Antibody recognition of a Sphingobium TUDOR domain protein

The target is the hypervirulence associated protein TUDOR domain-containing protein from Sphingobium.

Target sequence: MPDRLHKGMRVRWNWGQGVGRGRIAACFDHQVEYRIEGMQVRRNGSRQNPACLVITDTGSEVLKLWSELSAS

Starting antibody Fv, numbered sequentially along each chain: VH: QVQLVQSGGEVKKPGASVKVSCKASGYTYDLYELSWVRQAPGQGLEWMGWIIRMFGKTNYEQKFQGRVTMTTDTSTGTAYMELRSLTSDDTAVYYCARKVLGTPVPSTLYGMDVWGQGTTVTVSS VL: DIQLTQSPDSLAVSLGERATINCKSSQSAVAPYSGKNALAWYQQKPGQPPKLLIYWASNRASGVPDRFSGSGSGTDFTLTISSLQAEDVAVYYCQQKYDATYTFGGGTKVDIK

Here is the predicted structure of the unmutated complex.
């Protein structure tokens, strides 16, 4: 797992023409499948690039790879 | 099975505060949004705000901003809603309701699917 | 501010007949990440908390009978009870999430004619 990665860490990501923001709730070093806003979303996590469940600032959720996230 | 159990009814005077508790039982998943919703006698449902248990992040409806405080005690699994400067317009049944955030497949949980039994708060002039 | 308007305010329907409840929003219910409609329907019987019936505009919650269906998109939504039963006497609310906030409709009381 990356050294900076911790539960509750604030992150941002590019989304459409804007920027999403939120906090990391969980991370996975393997493939995971989550139901996100009525959609089935799959991400292939690894120790070097974990799949992160992020709770957005508006109380929604996204599933992103660590490589898609920046510290905010 | 998941249950939300709320504190008992209260009678308050105008100007006082009320603090309602909501305790989750029978459930270990801790990533959820807990909303507080009230209903005045004979009236509809009014959303007051939510708290995300894991982070303590809150979002209050504009009408209640400055008068409401929502908190959680993660060690006991209990959430609290405090409403200050009560008036007779605050007489209502107060509900807590949870919405699970991010569910692993094959879970089917979604929406405000678990509600507390309600707490009646009466503000007598 | 979101306005979520239900119609009618009350409805009387004969047993076995169709009940139709409309919900109209001042703001599109389309969620930014999924493109799905963040619109739910709840049933509330006297002295009870609300019960979730429909989420994402058209998905039935667990244990909800097939006679309940939701439809619509954007700003206009409908709850249909295809064959009203005695236990369906209740008040029905639509609910929208927009940005970080929830709004409930004003409710529709359904009675037996």
């Amino acid at each position: 797992m990356p050294d900076r990665l911790h539960k509750g860490m604030r992150v941002r990501w590019n989304w459409g023409q804007g920027v999403g923001r939120g906090r990391i709730a969980a991370c996975f070093d393997h493939q995971v499948e989550y139901r996100i806003e009525g959609m089935q979303v799959r991400r292939n996590g690894s120790r070097q690039n974990p799949a992160c469940l992020v709770i957005t600032d508006t109380g929604s959720e996204v599933l992103k790879l660590w490589s898609e996230l920046s510290a905010s | 099975q998941v249950q939300l159990v709320q504190s008992g009814g209260e009678v308050k005077k105008p100007g006082a505060s009320v603090k309602v508790s909501c305790k989750a039982s029978g459930y270990t998943y801790d990533l959820y949004e807990l909303s507080w919703v009230r209903q005045a006698p004979g009236q509809g449902l009014e959303w007051m705000g939510w708290i995300i248990r894991m982070f303590g992040k809150t979002n209050y409806e504009q009408k209640f901003q400055g008068r409401v405080t929502m908190t959680t005690d993660t060690s006991t699994g209990t959430a609290y809603m405090e409403l200050r400067s009560l008036t007779s317009d605050d007489t209502a049944v107060y509900y807590c309701a949870r919405k699970v955030l991010g569910t692993p497949v094959p879970s089917t949980l979604y929406g405000m699917d678990v509600w507390g039994q309600g707490t009646t708060v009466t503000v007598s002039s | 501010d979101i306005q979520l308007t239900q119609s009618p305010d009350s409805l009387a329907v004969s047993l076995g007949e169709r009940a139709t409840i409309n919900c109209k929003s001042s703001q599109s219910a389309v969620a930014p990440y999924s493109g799905k409609n963040a619109l739910a329907w709840y049933q509330q019987k006297p002295g009870q908390p609300p019960k979730l019936l429909i989420y994402w505009a058209s998905n039935r919650a667990s244990g909800v009978p097939d006679r309940f269906s939701g439809s619509g998109s954007g700003t206009d939504f409908t709850l249909t009870i295809s064959s009203l039963q005695a236990e369906d006497v209740a008040v029905y609310y639509c609910q929208q999430k927009y940005d970080a906030t929830y709004t409930f409709g004003g409710g529709t009381k359904v009675d037996i004619k």

All structures and binding outcomes described here come from computation, and none has been measured.

The first candidate has histidine in place of VH Lys57, asparagine in place of VH Leu101, proline in place of VL Tyr33 and threonine in place of VL Asp99. On the target, the lysine meets Asp57, the leucine Ile55, and the tyrosine Trp15, Thr56 and Val62, while the aspartate grazes Thr58. Predicted affinity falls far below that of the starting Fv, which remains the working design. No reliable pose emerges; losing the tyrosine's broad contact is one possible cause.

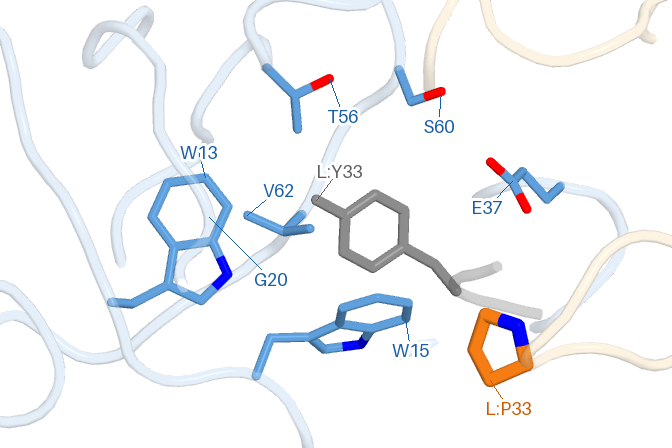
Proline in place of VL Tyr33, with the old side chain gray, the new one orange, and target residues including Trp15, Thr56 and Val62 blue. Throughout, dashed lines are the polar contacts of just the one model drawn; the discussion ignores those that don't recur across predictions.

The next candidate puts tyrosine in place of VH Leu31, leucine in place of VH Met54 and aspartate in place of VL Tyr33. The original leucine touches target Ala25, Leu53 and Ile55, the methionine target Lys7 and Ala25, and the tyrosine the target's Trp15 patch. Introduce these edits and the result is a steep decline in predicted binding. The complex cannot be placed with confidence, though aspartate seems ill suited to a largely nonpolar patch.

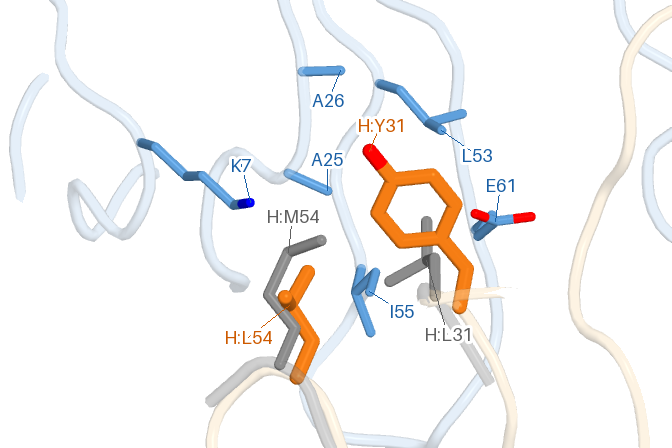
Tyrosine in place of VH Leu31 and leucine in place of VH Met54, near target Lys7, Ala25 and Ile55.

Serine in place of VL Ala100 alters a contact with target Thr58. Against the working design, this edit is predicted to leave a poorer binder. Serine still rests on Thr58, so the contacts do not explain the loss.

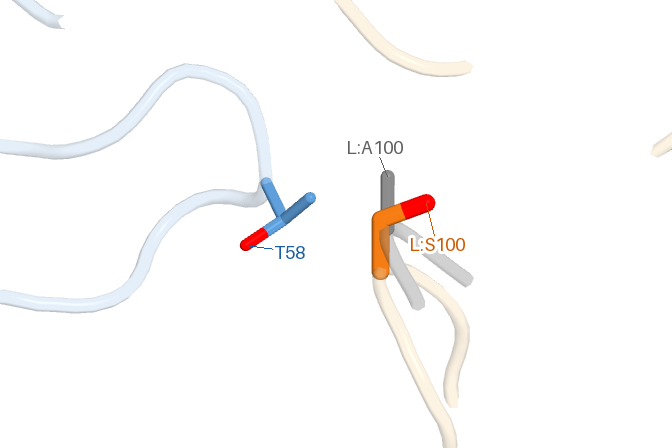
Serine in place of VL Ala100, beside target Thr58.

Threonine in place of VL Lys97 changes a side chain that hydrogen-bonds to the backbone of target Thr58 and Gly59. Carrying this edit alone, the Fv is greatly impaired in modelled binding. It has no dependable pose, and threonine is probably too short to reach the carbonyls available to lysine's amine.

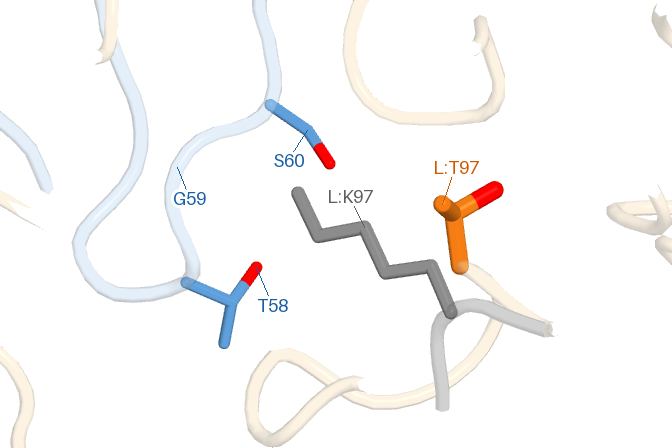
Threonine in place of VL Lys97, overlaid on the working design's pose near target Thr58, Gly59 and Ser60.

Leucine in place of VH Ile52 moves a branch in a side chain that skims target Ile55 and Gly59. Once it is introduced, the Fv is expected to bind more weakly. The leucine settles against target Ile55 and VH Leu101 reaches target Glu61, gains that leave the decline unexplained.

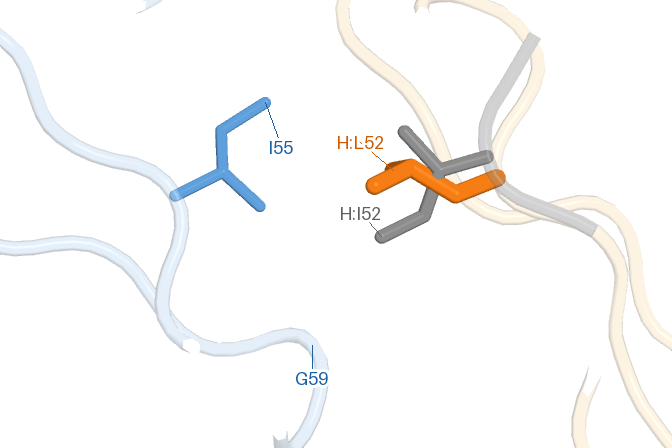
Leucine in place of VH Ile52, beside target Ile55 and Gly59.

Another candidate has aspartate in place of VH Glu33, glycine in place of both VH Ile52 and VH Leu101, and serine in place of VH Gly102. The glutamate grazes target Gly59, the isoleucine and leucine border target Ile55, and the original glycine's backbone bonds to target Glu61. Computed affinity trails that of the working design by a wide margin. The pose is uncertain; the new glycines may both remove packing and loosen their loops.

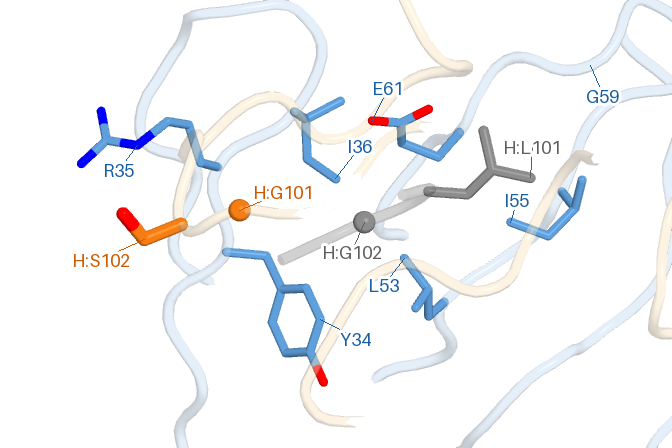
Serine in place of VH Gly102 and glycine in place of VH Leu101, overlaid on the working design's pose near target Ile55 and Glu61.

Glutamine in place of VH Thr103 changes a residue paired, backbone to backbone, with target Arg35. Make this edit and predicted binding improves, so it enters the working design. The pairing persists, VH Leu101 reaches target Glu61, and the VL Tyr33 backbone bonds to target Glu37, although VL Trp56 leaves target Gly38. Glutamine adds no contact itself, suggesting an indirect effect on loop shape.

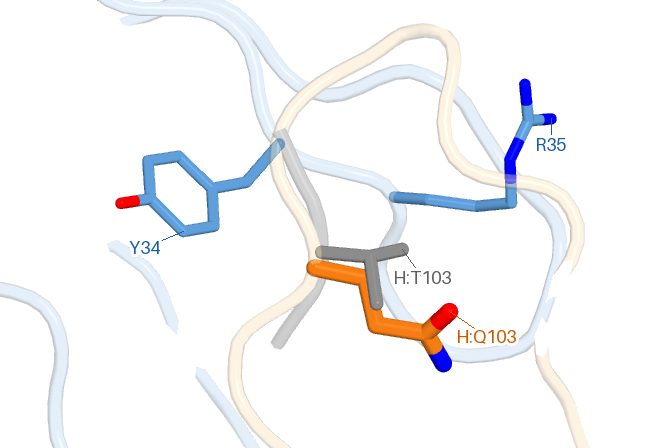
Glutamine in place of VH Thr103, beside target Tyr34 and Arg35.

Next come threonine in place of VH Leu31, arginine in place of VH Thr108 and glycine in place of VL Asp99. The leucine lies on target Ala25 and Ile55, the old threonine has no steady partner, and the aspartate brushes target Thr58. The edits are predicted to make a poorer binder than the working design. VH Thr31 retains only Ile55, and VH Arg108 approaches target Arg35, so reduced packing and charge repulsion may both contribute.

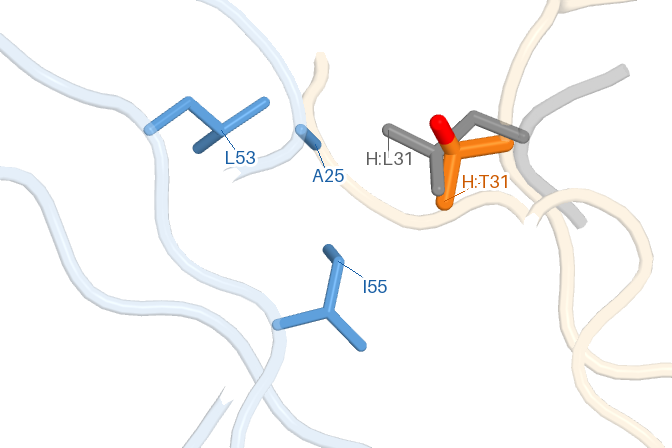
Threonine in place of VH Leu31, near target Ala25, Leu53 and Ile55.

A further candidate has asparagine in place of VH Glu33, histidine in place of VH Lys57 and valine in place of VH Leu101. On the target, the glutamate skims Gly59, the lysine meets Asp57, and the leucine covers Ile55 and Glu61. With these edits, the Fv is severely impaired in predicted binding. Asparagine and histidine bond to the target backbone and valine keeps the leucine's partners, but VL Ser34 and VL Lys97 lose bonds to the backbone of target Glu37 and Gly59, respectively. This exchange does not readily explain so large a drop.

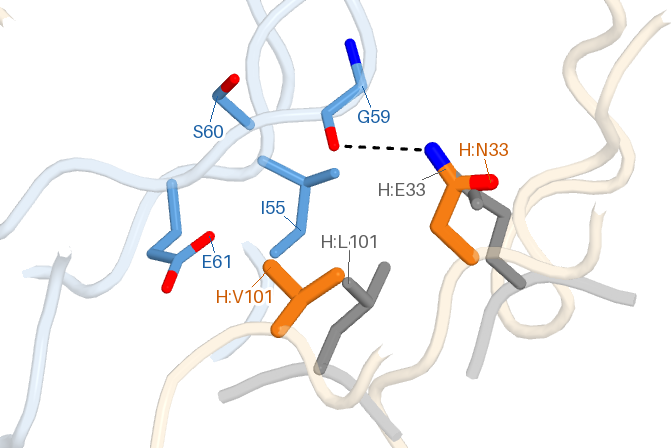
Valine in place of VH Leu101 and asparagine in place of VH Glu33, near target Ile55, Gly59 and Glu61.

Valine in place of VH Gly102 and glutamate in place of VH Gln103 accompany tyrosine in place of VL Ser34 and histidine in place of VL Lys36. The old VH residues bond through their backbones to target Glu61 and Arg35; the serine bonds to target Glu37 and touches Met39, and the lysine meets target Gly38. Once edited, the Fv becomes a much weaker binder in the model. VL Tyr34 lies against target Ile36, Met39 and Val41, and VH Val102 against target Tyr34, Leu53 and Glu61. VH Ser107 loses its bond to target Arg35, perhaps because added bulk displaces its loop.

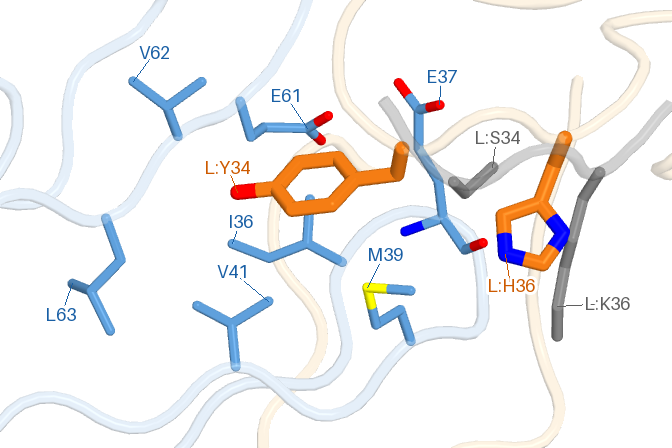
Tyrosine in place of VL Ser34 and histidine in place of VL Lys36, near target Ile36, Glu37, Met39 and Val41.

The next candidate has serine in place of VH Glu33, aspartate in place of VH Gln103, leucine in place of VH Pro104 and lysine in place of VL Ala31. The old residues meet target Gly59 (lightly), Arg35, Tyr34 and Glu37, respectively. Expected affinity lags far behind that of the working design. Backbone bonds from VH 103 and VH Ser107 to target Arg35 disappear, as do those from VL Tyr33 and VL Ser34 to target Glu37, suggesting that both loops sit less well.

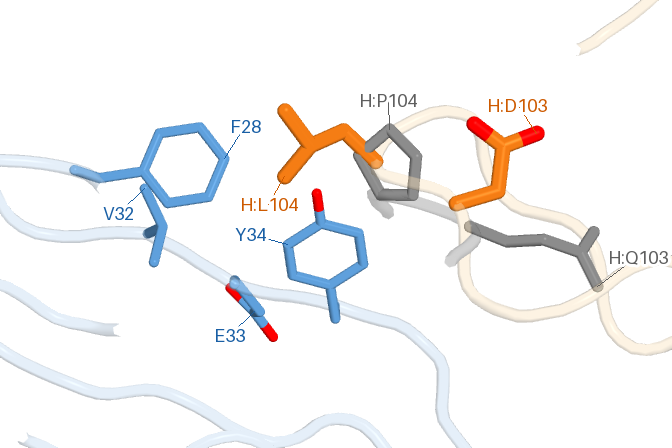
Leucine in place of VH Pro104 and aspartate in place of VH Gln103, near target Phe28, Glu33 and Tyr34.

Tyrosine in place of VH Leu31 returns, with valine in place of VH Phe55 and lysine in place of VH Gly102. The leucine and phenylalanine share target Ala25 and Ile55, the ring also covers target Gly8, Arg23 and Ile24, and the glycine bonds to target Glu61. Introduce this set and computed binding drops sharply. No trustworthy pose remains to separate the causes, though valine is unlikely to cover the ring's footprint.

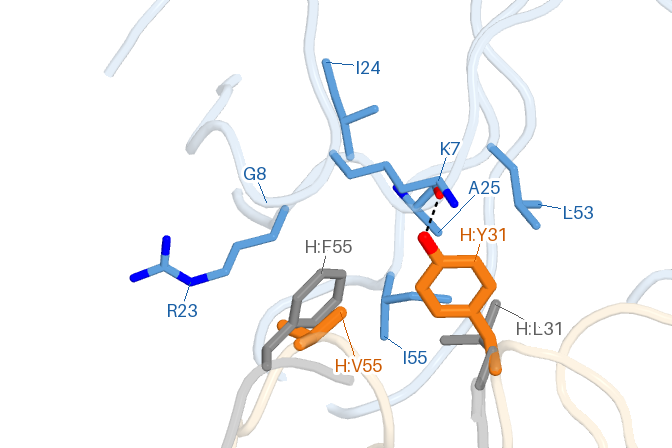
Valine in place of VH Phe55 and tyrosine in place of VH Leu31, near target Arg23, Ala25 and Ile55.

Phenylalanine in place of VH Gly102, on its own, adds a ring where the backbone bonds to target Glu61. Against the working design, the predicted result is a poorer binder. That bond survives, and the ring contacts target Tyr34, Leu53, Val54, Ile55 and Glu61. However, VH Leu31 leaves target Ile55, and VH Val105 and VH Ser107 lose backbone bonds to target Glu33 and Arg35. The ring appears to gain its contacts at its neighbours' expense.

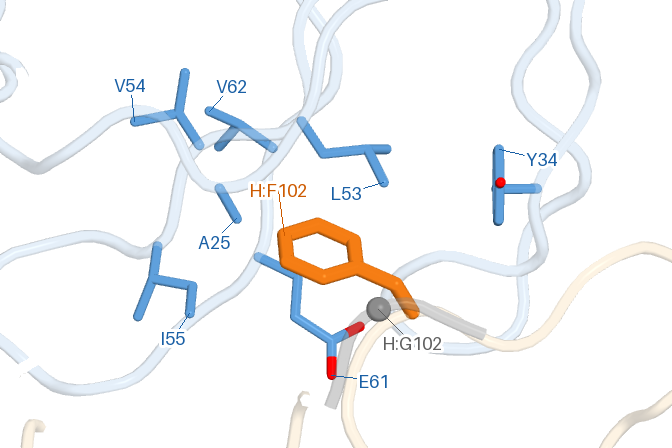
Phenylalanine in place of VH Gly102, among target Tyr34, Leu53, Ile55 and Glu61.

Another candidate combines tyrosine in place of VH Leu101, valine in place of VH Pro104 and arginine in place of VL Ser34. On the target, the leucine touches Ile55 and Glu61, the proline Tyr34, and the serine Glu37 and Met39. Carrying these edits, the Fv is heavily impaired in modelled binding. Its pose is unresolved, so no single edit can be blamed, although losing proline may relax a useful bend.

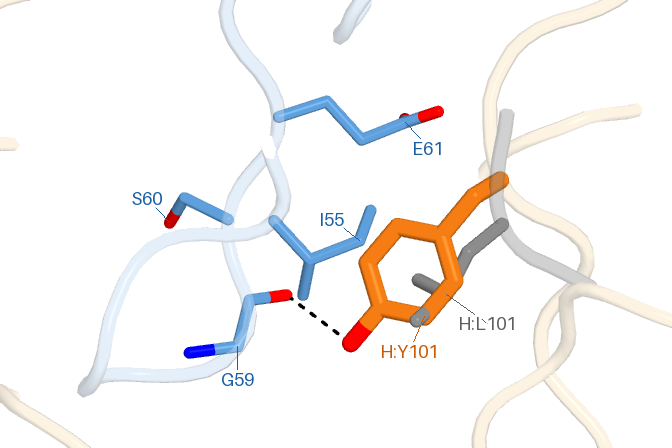
Tyrosine in place of VH Leu101, near target Ile55, Gly59 and Glu61.

Methionine in place of VH Gly102, leucine in place of VH Pro104 and tyrosine in place of VL Lys36 alter partners of target Glu61, Tyr34 and Gly38, respectively. Once they are introduced, the Fv is predicted to bind far more weakly. No convincing pose forms; crowding at VH 102 would be consistent with the phenylalanine result.

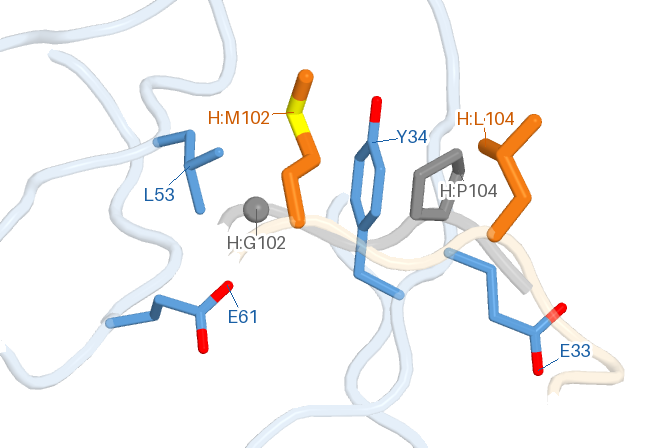
Methionine in place of VH Gly102 and leucine in place of VH Pro104, near target Tyr34, Leu53 and Glu61.

Next are leucine in place of VH Glu33, glutamine in place of VH Lys57, glutamate in place of VL Pro32 and tyrosine in place of VL Ser34. On the target, the old glutamate grazes Gly59, the lysine meets Asp57, the proline Trp15, and the serine Glu37 and Met39. Predicted affinity exceeds that of the working design, and all four edits are carried forward.

VH Leu33 rests on target Gly59, VH Gln57 hydrogen-bonds to target Asp57, and VL Glu32 stays against target Trp15. VL Tyr34 spreads over target Ile36, Glu37, Val41 and Val62 and bonds to the backbone of target Leu63. A ring tipped with a hydroxyl plausibly suits this mix of nonpolar side chains and backbone, but its contribution is not isolated, and the same edit appears in an earlier, losing combination.

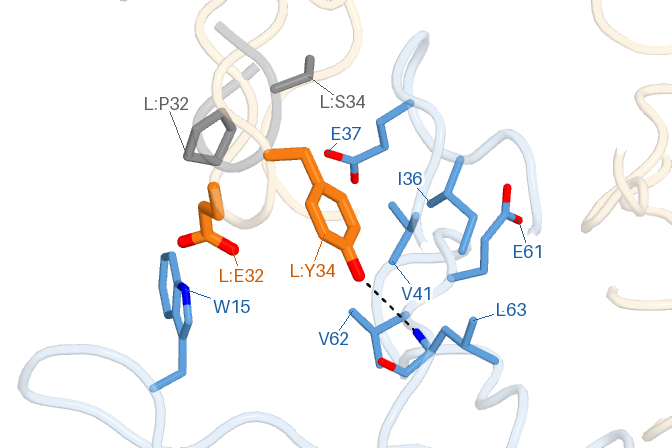
Tyrosine in place of VL Ser34 and glutamate in place of VL Pro32, near target Trp15, Ile36, Val41 and Leu63.

The following candidate has tyrosine in place of VH Leu101, tryptophan in place of VH Gln103 and asparagine in place of VL Lys36. On the target, the leucine covers Ile55 and Glu61, the glutamine pairs with the Arg35 backbone, and the lysine now touches Glu37 and Met39. Introduce these edits and computed binding improves, so all three join the working design.

VH Tyr101 keeps the leucine's contacts and bonds to the backbone of target Gly59, while VL Asn36 bonds to that of target Glu37. VH Trp103 gives up the backbone pairing and covers target Ala26, Phe28, Tyr34 and Leu53, as VH Pro104 and VH Val105 release target Tyr34 and Glu33. Burying this hydrophobic patch may outweigh the lost contacts, though the credit belongs to the set.

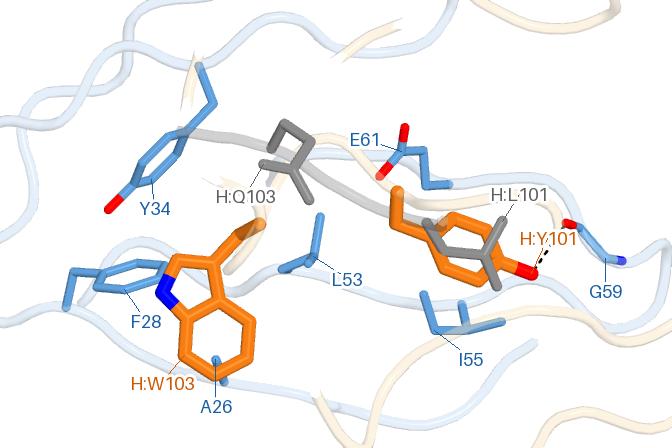
Tryptophan in place of VH Gln103 and tyrosine in place of VH Leu101, near target Phe28, Tyr34, Leu53 and Gly59.

Another candidate restores starting residues: glutamate in place of VH Leu33, leucine in place of VH Tyr101, threonine in place of VH Trp103 and serine in place of VL Tyr34. The outgoing residues cover target Gly59 and the target patches around Ile55, Phe28 and Val41, respectively. Against the working design, the edits are predicted to leave a far poorer binder. Backbone pairing with target Glu33 and Arg35 returns, but the Phe28 and Val41 patches are vacated, and VL Tyr33 leaves target Trp13 and Trp15. The restored bonds apparently cannot replace the aromatic packing.

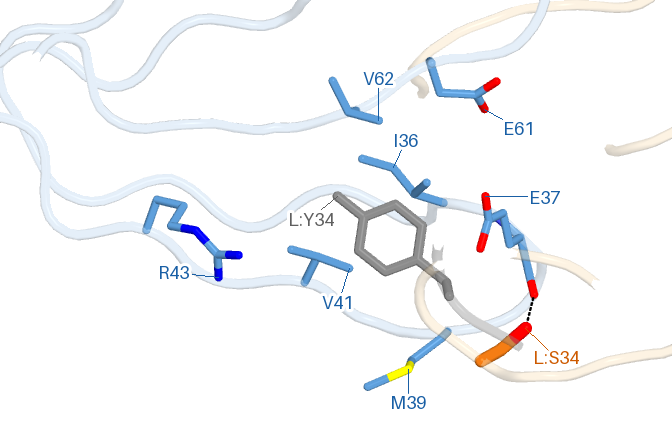
Serine in place of VL Tyr34, near target Ile36, Glu37, Met39 and Val41.

The best design overall therefore carries VH Leu33, Gln57, Tyr101 and Trp103 with VL Glu32, Tyr34 and Asn36. It is predicted to bind far better than the starting Fv, through a confidently modelled interface.

Final sequence: VH: QVQLVQSGGEVKKPGASVKVSCKASGYTYDLYLLSWVRQAPGQGLEWMGWIIRMFGQTNYEQKFQGRVTMTTDTSTGTAYMELRSLTSDDTAVYYCARKVYGWPVPSTLYGMDVWGQGTTVTVSS VL: DIQLTQSPDSLAVSLGERATINCKSSQSAVAEYYGNNALAWYQQKPGQPPKLLIYWASNRASGVPDRFSGSGSGTDFTLTISSLQAEDVAVYYCQQKYDATYTFGGGTKVDIK

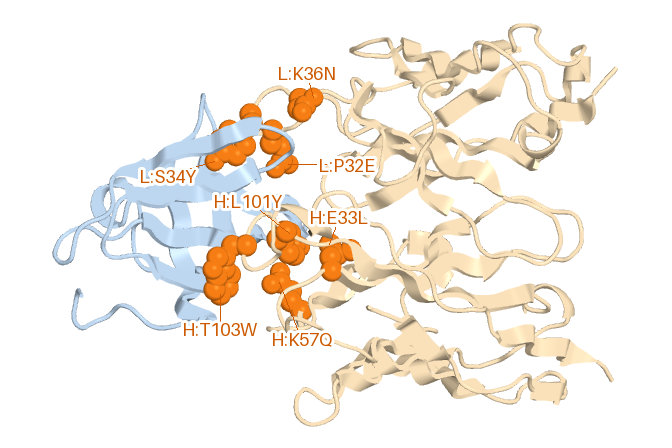
The whole final complex, with the target pale blue, the binder pale orange and side chains that differ from the start as orange spheres.

The predictions favor aromatic side chains on this target's nonpolar patches: VH Trp103 over target Phe28, Tyr34 and Leu53, VH Phe55 and VH Tyr101 around target Ile55, VL Tyr33 against target Trp13 and Trp15, and VL Tyr34 over target Ile36, Val41 and Val62. Aliphatic VH Leu31, Leu33 and Ile52 fill in around target Ala25, Ile55 and Gly59, while the amides of VH Gln57 and VL Asn36 supply hydrogen bonds. Most of these preferences rest on grouped edits.

Single edits support keeping the long donor VL Lys97 and the small VL Ala100 beside target Thr58, isoleucine at VH 52 and glycine at VH 102. The predictions disfavor bulk at VH 102 and shortening VL Lys97 and, less certainly, removing interface rings, replacing VH Pro104 or placing positive charge near target Arg35.